Mutational analysis of a nanobody against a putative transcriptional regulator from Desulfitobacteriaceae

Target sequence: MLIEIDMHSSIPIYKQLKTAIVSGILSGELHEGDNLPSIRQLASDLGINLHTVRKVYEMLCDEGYIKIHRSKGAEICSPPKLNKEDLSVFEKLLLPIVIELRARDIGEERFAALMKDLWEKSIEGGNHHE

Starting nanobody, numbered sequentially along the chain: DVQLVESGGGLVQPGGSLRLSCAASGDVSRITETGWYRQAPGKQRELVATITNGGTLKYADSVKGRFTISRDNAKNTVYLQMNSLRPEDTAVYYCNAAHDTRWGLRLLYWGQGTLVTVSS

Co-folded model of the target and the binder:
Amino acid sequence: MLIEIDMHSSIPIYKQLKTAIVSGILSGELHEGDNLPSIRQLASDLGINLHTVRKVYEMLCDEGYIKIHRSKGAEICSPPKLNKEDLSVFEKLLLPIVIELRARDIGEERFAALMKDLWEKSIEGGNHHE
Amino acid sequence: DVQLVESGGGLVQPGGSLRLSCAASGDVSRITETGWYRQAPGKQRELVATITNGGTLKYADSVKGRFTISRDNAKNTVYLQMNSLRPEDTAVYYCNAAHDTRWGLRLLYWGQGTLVTVSS
């Protein structure tokens, strides 16, 4: 079992599913050239809305993680290396979070520890088998 | 889609008993494990007991010997019999069901919870 999707969570299912797929790529459980199911197959397998799966596949395609084939589903790609524009997008997403943490007095040492913990959790989310 | 409805919570004296029920509806054939978790005020949600569709049971140490989880497959209902209740068992009790998909993704479904209060 790689990643749990909490159907009751305040985090939208599409965000959870996207993270699950990217985590599979990071862990090596999903390899470049592997085929993901079609949008219809995955929606049926998971029992979730077709539009949710379509949104996830479109986001993954736009971000370079997959190529979408008309009737065969999606193919895993090697994502492009992080460039300055990509990093700037991630910085903009992170900055509001960092501001709130600092306003609540997280402190630099606790912030660094949080980041290290999240780094380690990203590896654990990719593979539960030993 | 899976829906879980808990019932059976209430106010009970220390040493008393309650039986919680969790009725599952929807696509219940995909469920591989059902269980009970609880959350006391100011605490994290913690495992109480689980039962797999194969019948394997698991209990938290704090409830072993006092709580019993069981399943009625004909009714798609899982029960938690709680005996010898203590004030520290006071919490909102949540039913949880898991669906293990063929991709190694585990879909979790939660009920809305039922309050158990153990007080004189």

All structures are computed, and every statement about binding rests on a prediction for the interface, not on a measurement.

1. L107Y/L108Y changes two CDR3 leucines. L107 packs against target I5, M7 and L46, while L108 touches target E4 and forms backbone hydrogen bonds with I5 and M7. Predicted binding is greatly reduced, and the starting design remains the parent. No reliable pose emerges. Tyrosine may be too bulky where CDR3 pairs with the target's N-terminal strand, though either mutation could be responsible.

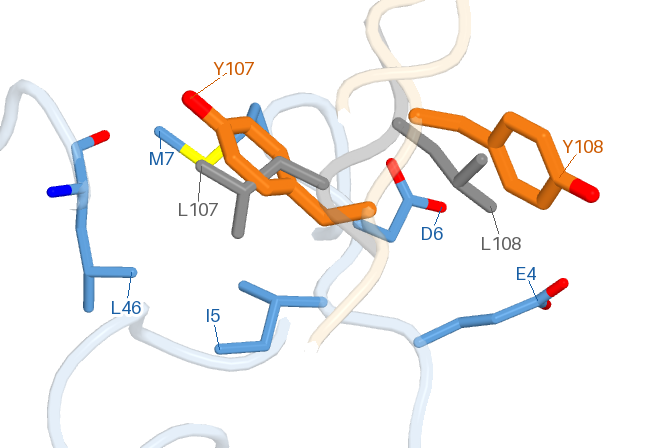
L107Y/L108Y is overlaid on the parent's pose near target I5, M7 and L46, with old side chains gray, new ones orange and target residues blue. In every panel, a dashed line is a polar contact in that particular model; the description keeps to bonds found in a majority of the models.

2. D100Y/W103L replaces a CDR3 aspartate that grazes target M1 and a tryptophan that rests on target P37. The mutant is expected to be a much weaker binder and is dropped. Its placement is uncertain, so the effects of adding one ring and removing another cannot be separated.

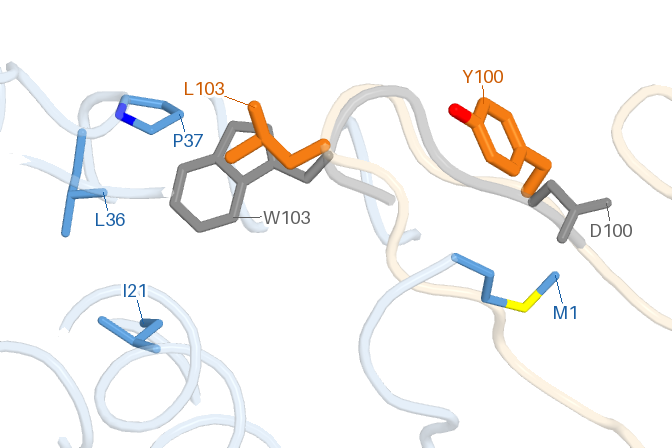
D100Y/W103L is overlaid on the parent's pose beside target M1, I21, L36 and P37.

3. W103Y alone alters the residue lying on target P37. The modelled interface improves, and this mutant becomes the parent. Y103 keeps that contact, adds packing against target L42 and D45, and hydrogen-bonds to D45; binder L105 also reaches target I5. The gain plausibly comes from a ring that covers nonpolar surface while offering a hydroxyl to the acid.

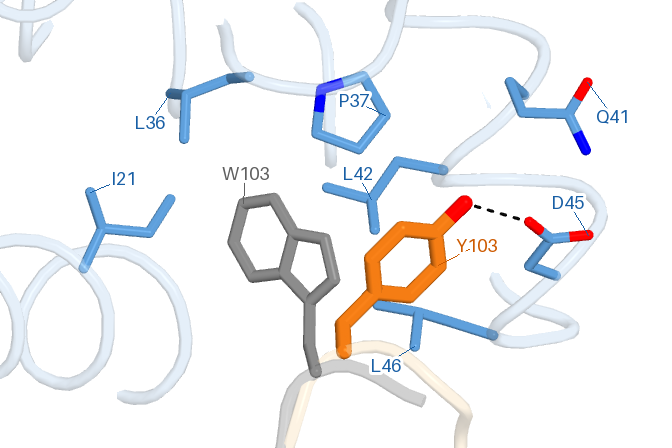
W103Y is shown with target P37, L42 and D45.

4. T101W/R106V changes T101, which packs on target L46, and R106, which lies against target L2 and E4 and pairs through its backbone with I3 and I5. The pair is predicted to destabilize the complex severely and is discarded. The model finds no dependable pose. Tryptophan may crowd the helix bearing L46, or valine may be a poor substitute for the long arginine.

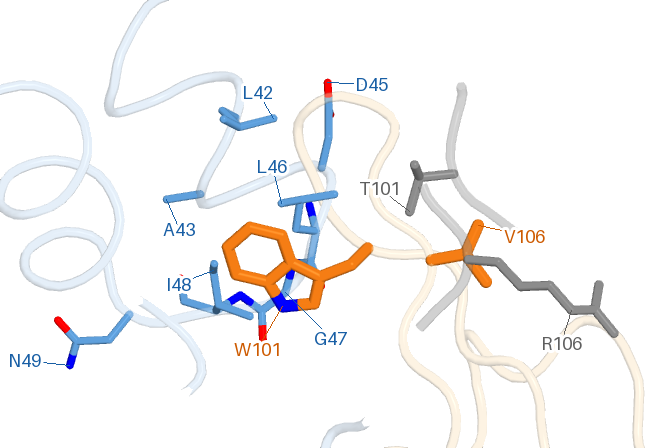
T101W/R106V is overlaid on the parent's pose near target D45, L46 and I48.

5. R106F changes only the arginine beside target L2 and E4. Predicted binding falls sharply, so the parent stands. Again the nanobody cannot be placed with confidence. A flexible, positive side chain probably suits the neighborhood of acidic E4 better than a rigid, neutral ring.

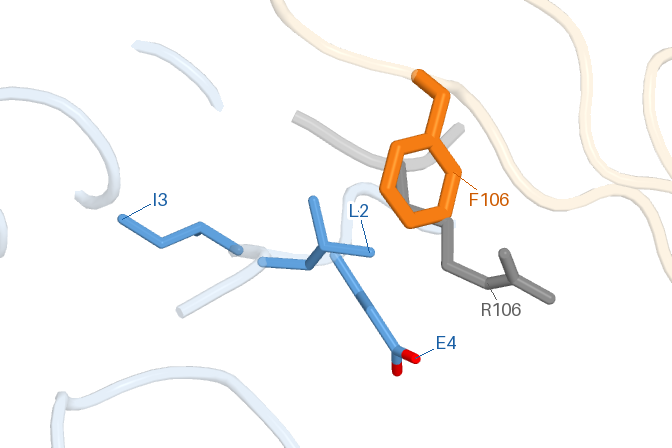
R106F is overlaid on the parent's pose next to target L2, I3 and E4.

6. T101R/L105F/R106I/Y109F revisits T101 and R106, and also changes L105, which packs on target I3, I5 and L46, and Y109, which touches target M7 and H8. The modelled interface deteriorates greatly, and none of the four is kept. R101 adds a hydrogen bond to the target D45 backbone, F105 trades target I5 for L17, I106 preserves the strand pairing, and F109 loses target H8. Binder R30, in CDR1, loses its hydrogen bonds to the backbone of target S44 and D45. That loss and the missing charge at 106 may both contribute.

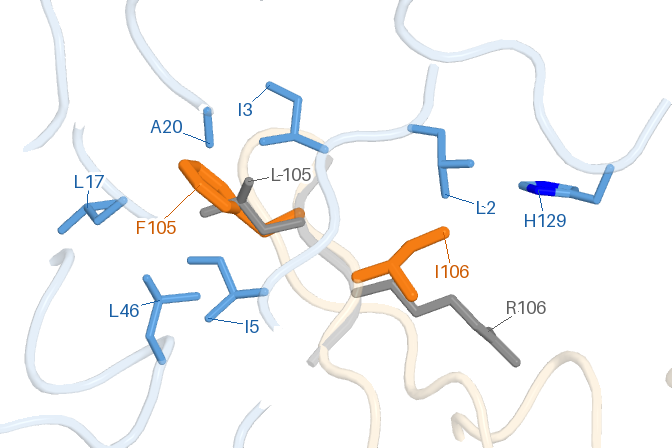
L105F and R106I are shown among target L2, I3, I5, L17 and L46.

7. R30L/D100N/R106L/L107F replaces R30 at the target S44 and D45 backbone, D100 at the fringe of target L2, R106 along the target strand, and L107 against target I5, M7 and L46. A far weaker binder is expected, and the parent is retained. No trustworthy pose is available to explain this, although removing two arginines near acidic target residues is a plausible cost.

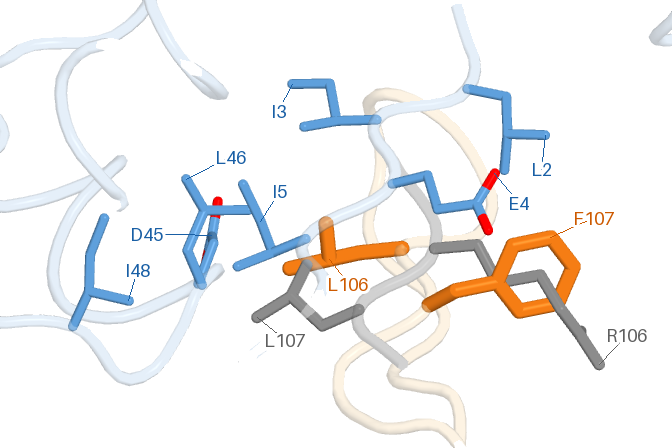
R106L and L107F are shown with target E4, I5, D45 and L46.

8. R102M/Y103L/G104H/Y109N alters four CDR3 residues. R102 forms a salt bridge with target D45, Y103 contacts target P37, L42 and D45, G104 pairs with the target I3 backbone, and Y109 touches target M7 and H8. Predicted binding is reduced, and the mutant is set aside. M102 packs on target P37, Q41, L42 and D45, and L103 reaches target I21 and L36. H104 keeps the backbone bond, while N109 loses target H8. The added packing apparently fails to offset the loss of two side-chain bonds to D45.

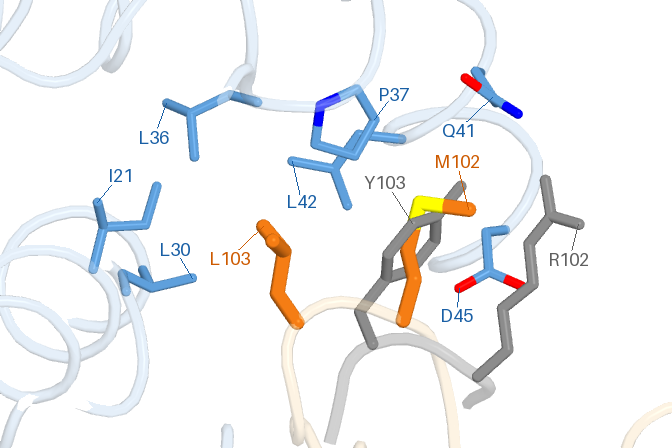
R102M and Y103L are shown with target I21, L36, P37, L42 and D45.

9. H99R/G104F replaces a CDR3 histidine that packs on target L46 and the glycine bonded to the target I3 backbone. This combination is predicted to stabilize the complex and becomes the parent. F104 retains the backbone bond and packs on target I3, I21 and L30, likely filling a hydrophobic site that glycine leaves empty. R99 hydrogen-bonds to the target D45 backbone, and binder R30 gains a salt bridge with D45, while Y103 loses its hydrogen bond there. Either mutation, or both, may supply the gain.

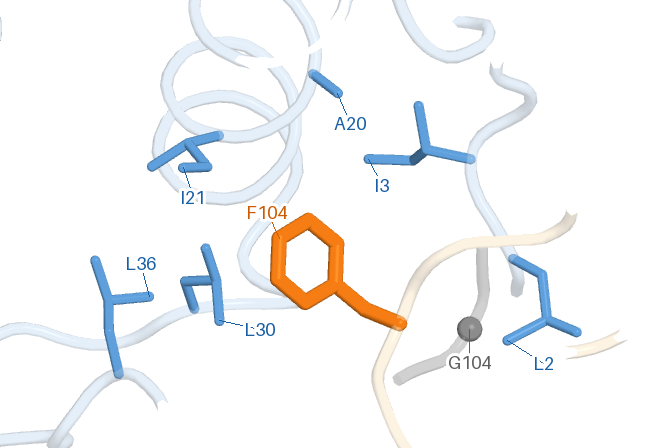
G104F is shown with target I3, A20, I21 and L30.

10. T34M/T56I/R102N/Y103W changes T34 in CDR1 and T56 in CDR2, neither in steady contact with the target, along with R102, salt-bridged to target D45, and Y103, lying on target P37, L42 and D45. Predicted binding is improved, and all four mutations pass into the new parent. N102 hydrogen-bonds to D45 through both side chain and backbone. W103 covers target I21, L30, L36, P37 and L42, and binder F104 shifts from target I21 toward G24 and E29. M34 and I56 still make no steady contact. Tryptophan touches much more of the target than in the starting design, suggesting that the preferred ring at 103 depends on its neighbors.

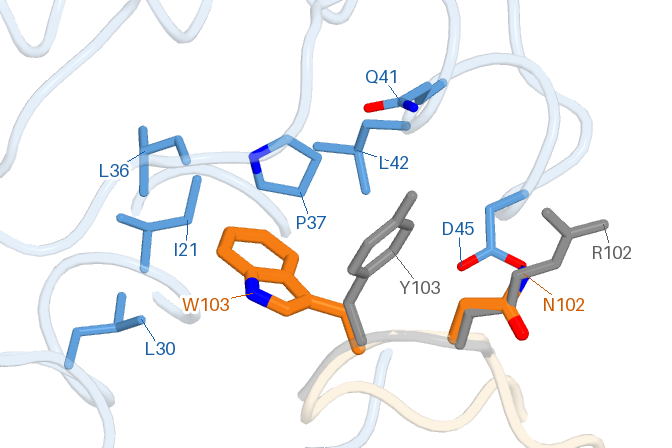
R102N and Y103W are shown with target I21, L30, L36, P37, L42 and D45.

11. T101V/N102E/W103G/F104V replaces T101 on target L46, N102 on target D45, and the two rings that together span target I3, A20, I21, L30 and P37. The modelled interface deteriorates markedly, and the parent is kept. V101 moves to D45, G103 only brushes target L2, and V104 keeps its backbone bond but packs only on P37. E102 places a negative charge near D45. Repulsion and lost hydrophobic packing probably act together.

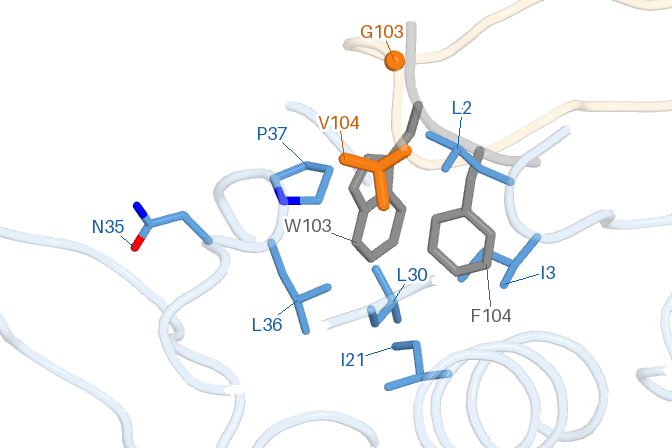
W103G and F104V are shown with target I3, I21, L30, L36 and P37.

12. R30K/N102R/F104G/L108I changes two partners of target D45, the ring against target I3, A20 and L30, and the leucine beside target E4. The result is expected to be a much weaker binder and is not pursued. K30 has no steady contact, R102 forms a salt bridge with D45, and I108 reproduces the leucine's contacts. G104 keeps only its backbone bond, and binder W103 loses target I21 and L30, which suggests that the two rings support each other.

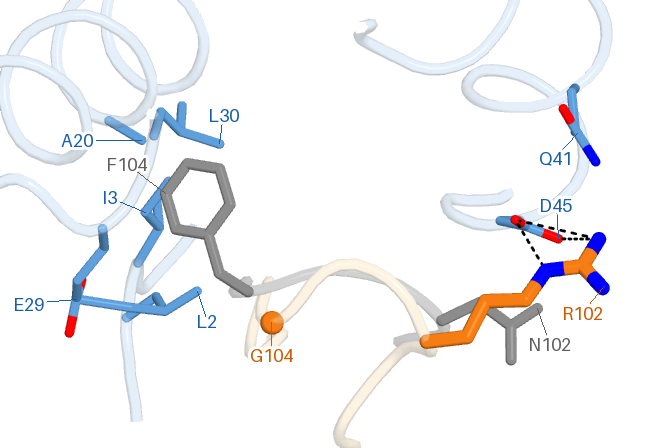
N102R and F104G are shown with target I3, A20, L30 and D45.

13. F104Y/Y109W enlarges the ring against target I3, A20, G24, E29 and L30 and the ring against target M7 and H8. Predicted binding is reduced, so the parent stays. Both residues keep their packing, and Y104 adds a hydrogen bond to the target A20 backbone. Binder N102 loses its backbone bond to target D45 and binder W110 its bond to target D6, but other contacts form, leaving no clear explanation.

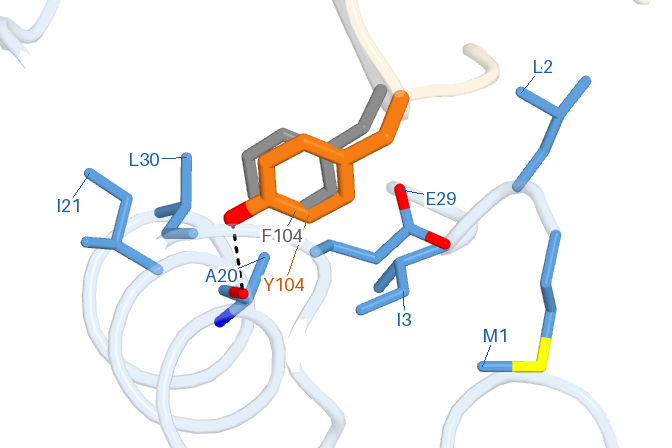
F104Y is shown with target I3, A20, E29 and L30.

14. R99K/L107D replaces the arginine bonded to the target D45 backbone and the leucine on target I5, M7 and L46. The mutations are predicted to destabilize the complex strongly and are not kept. No credible pose results. Burying aspartate among three nonpolar side chains is the likelier cause, although it is not tested alone.

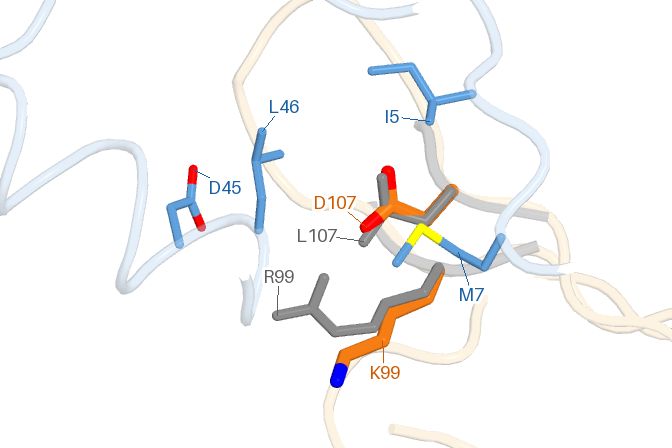
R99K/L107D is overlaid on the parent's pose near target I5, M7, D45 and L46.

15. N102E/R106E/L108M/Y109F changes N102 at target D45, R106 and L108 beside target E4, and Y109 at target M7 and H8. Predicted binding is greatly reduced, and the parent is retained. The pose is unresolved, but the new glutamates would plausibly be repelled by D45 and E4.

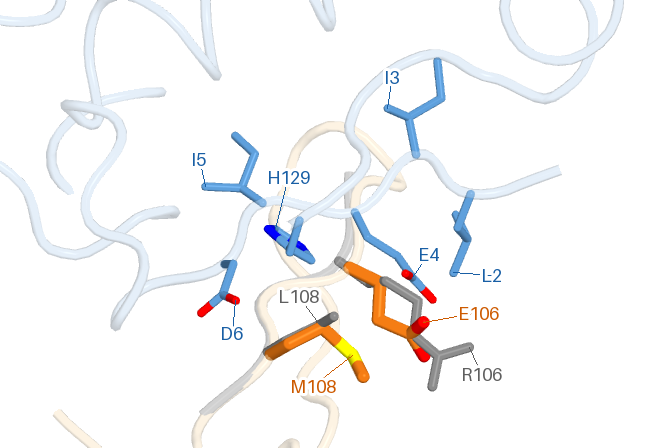
R106E and L108M are overlaid on the parent's pose along target L2 to D6.

The best design is mutant 10, which carries T34M/T56I/H99R/R102N/G104F relative to the start, with W103 restored. It has a confidently modelled interface and is expected to be a much stronger binder than the starting nanobody.

Final sequence: DVQLVESGGGLVQPGGSLRLSCAASGDVSRITEMGWYRQAPGKQRELVATITNGGILKYADSVKGRFTISRDNAKNTVYLQMNSLRPEDTAVYYCNAARDTNWFLRLLYWGQGTLVTVSS

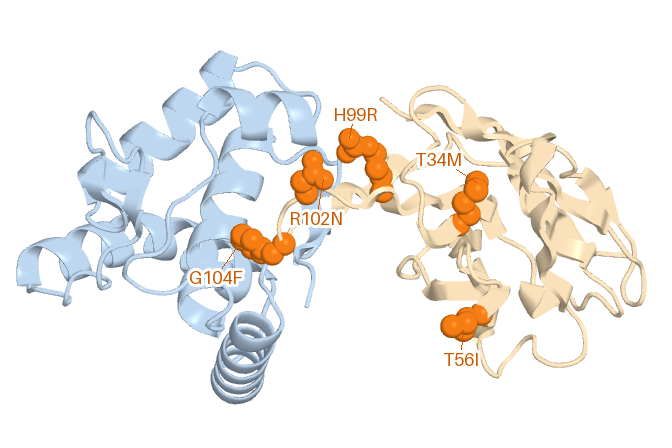
The final complex is shown with the target pale blue, the binder pale orange and side chains that differ from the start as orange spheres.

The predictions favor a CDR3 that pairs with the target's N-terminal strand through the backbone of binder residues 104, 106 and 108, with Y109 and framework W110 covering target D6 to H8. They favor large hydrophobic rings, W103 and F104, on the patch around target A20, I21, L30, L36 and P37, and leucines at 105 and 107 against target I3, I5, M7 and L46. Target D45 is best met by hydrogen-bond donors and positive charge, here binder R30, R99 and N102. Arginine is preferred at 106, where every mutant with a replacement fares far worse. Judging mostly from combined mutations, the changes to avoid are acids at 102, 106 or 107, small residues at 103 or 104, and aromatic rings at 105 to 108.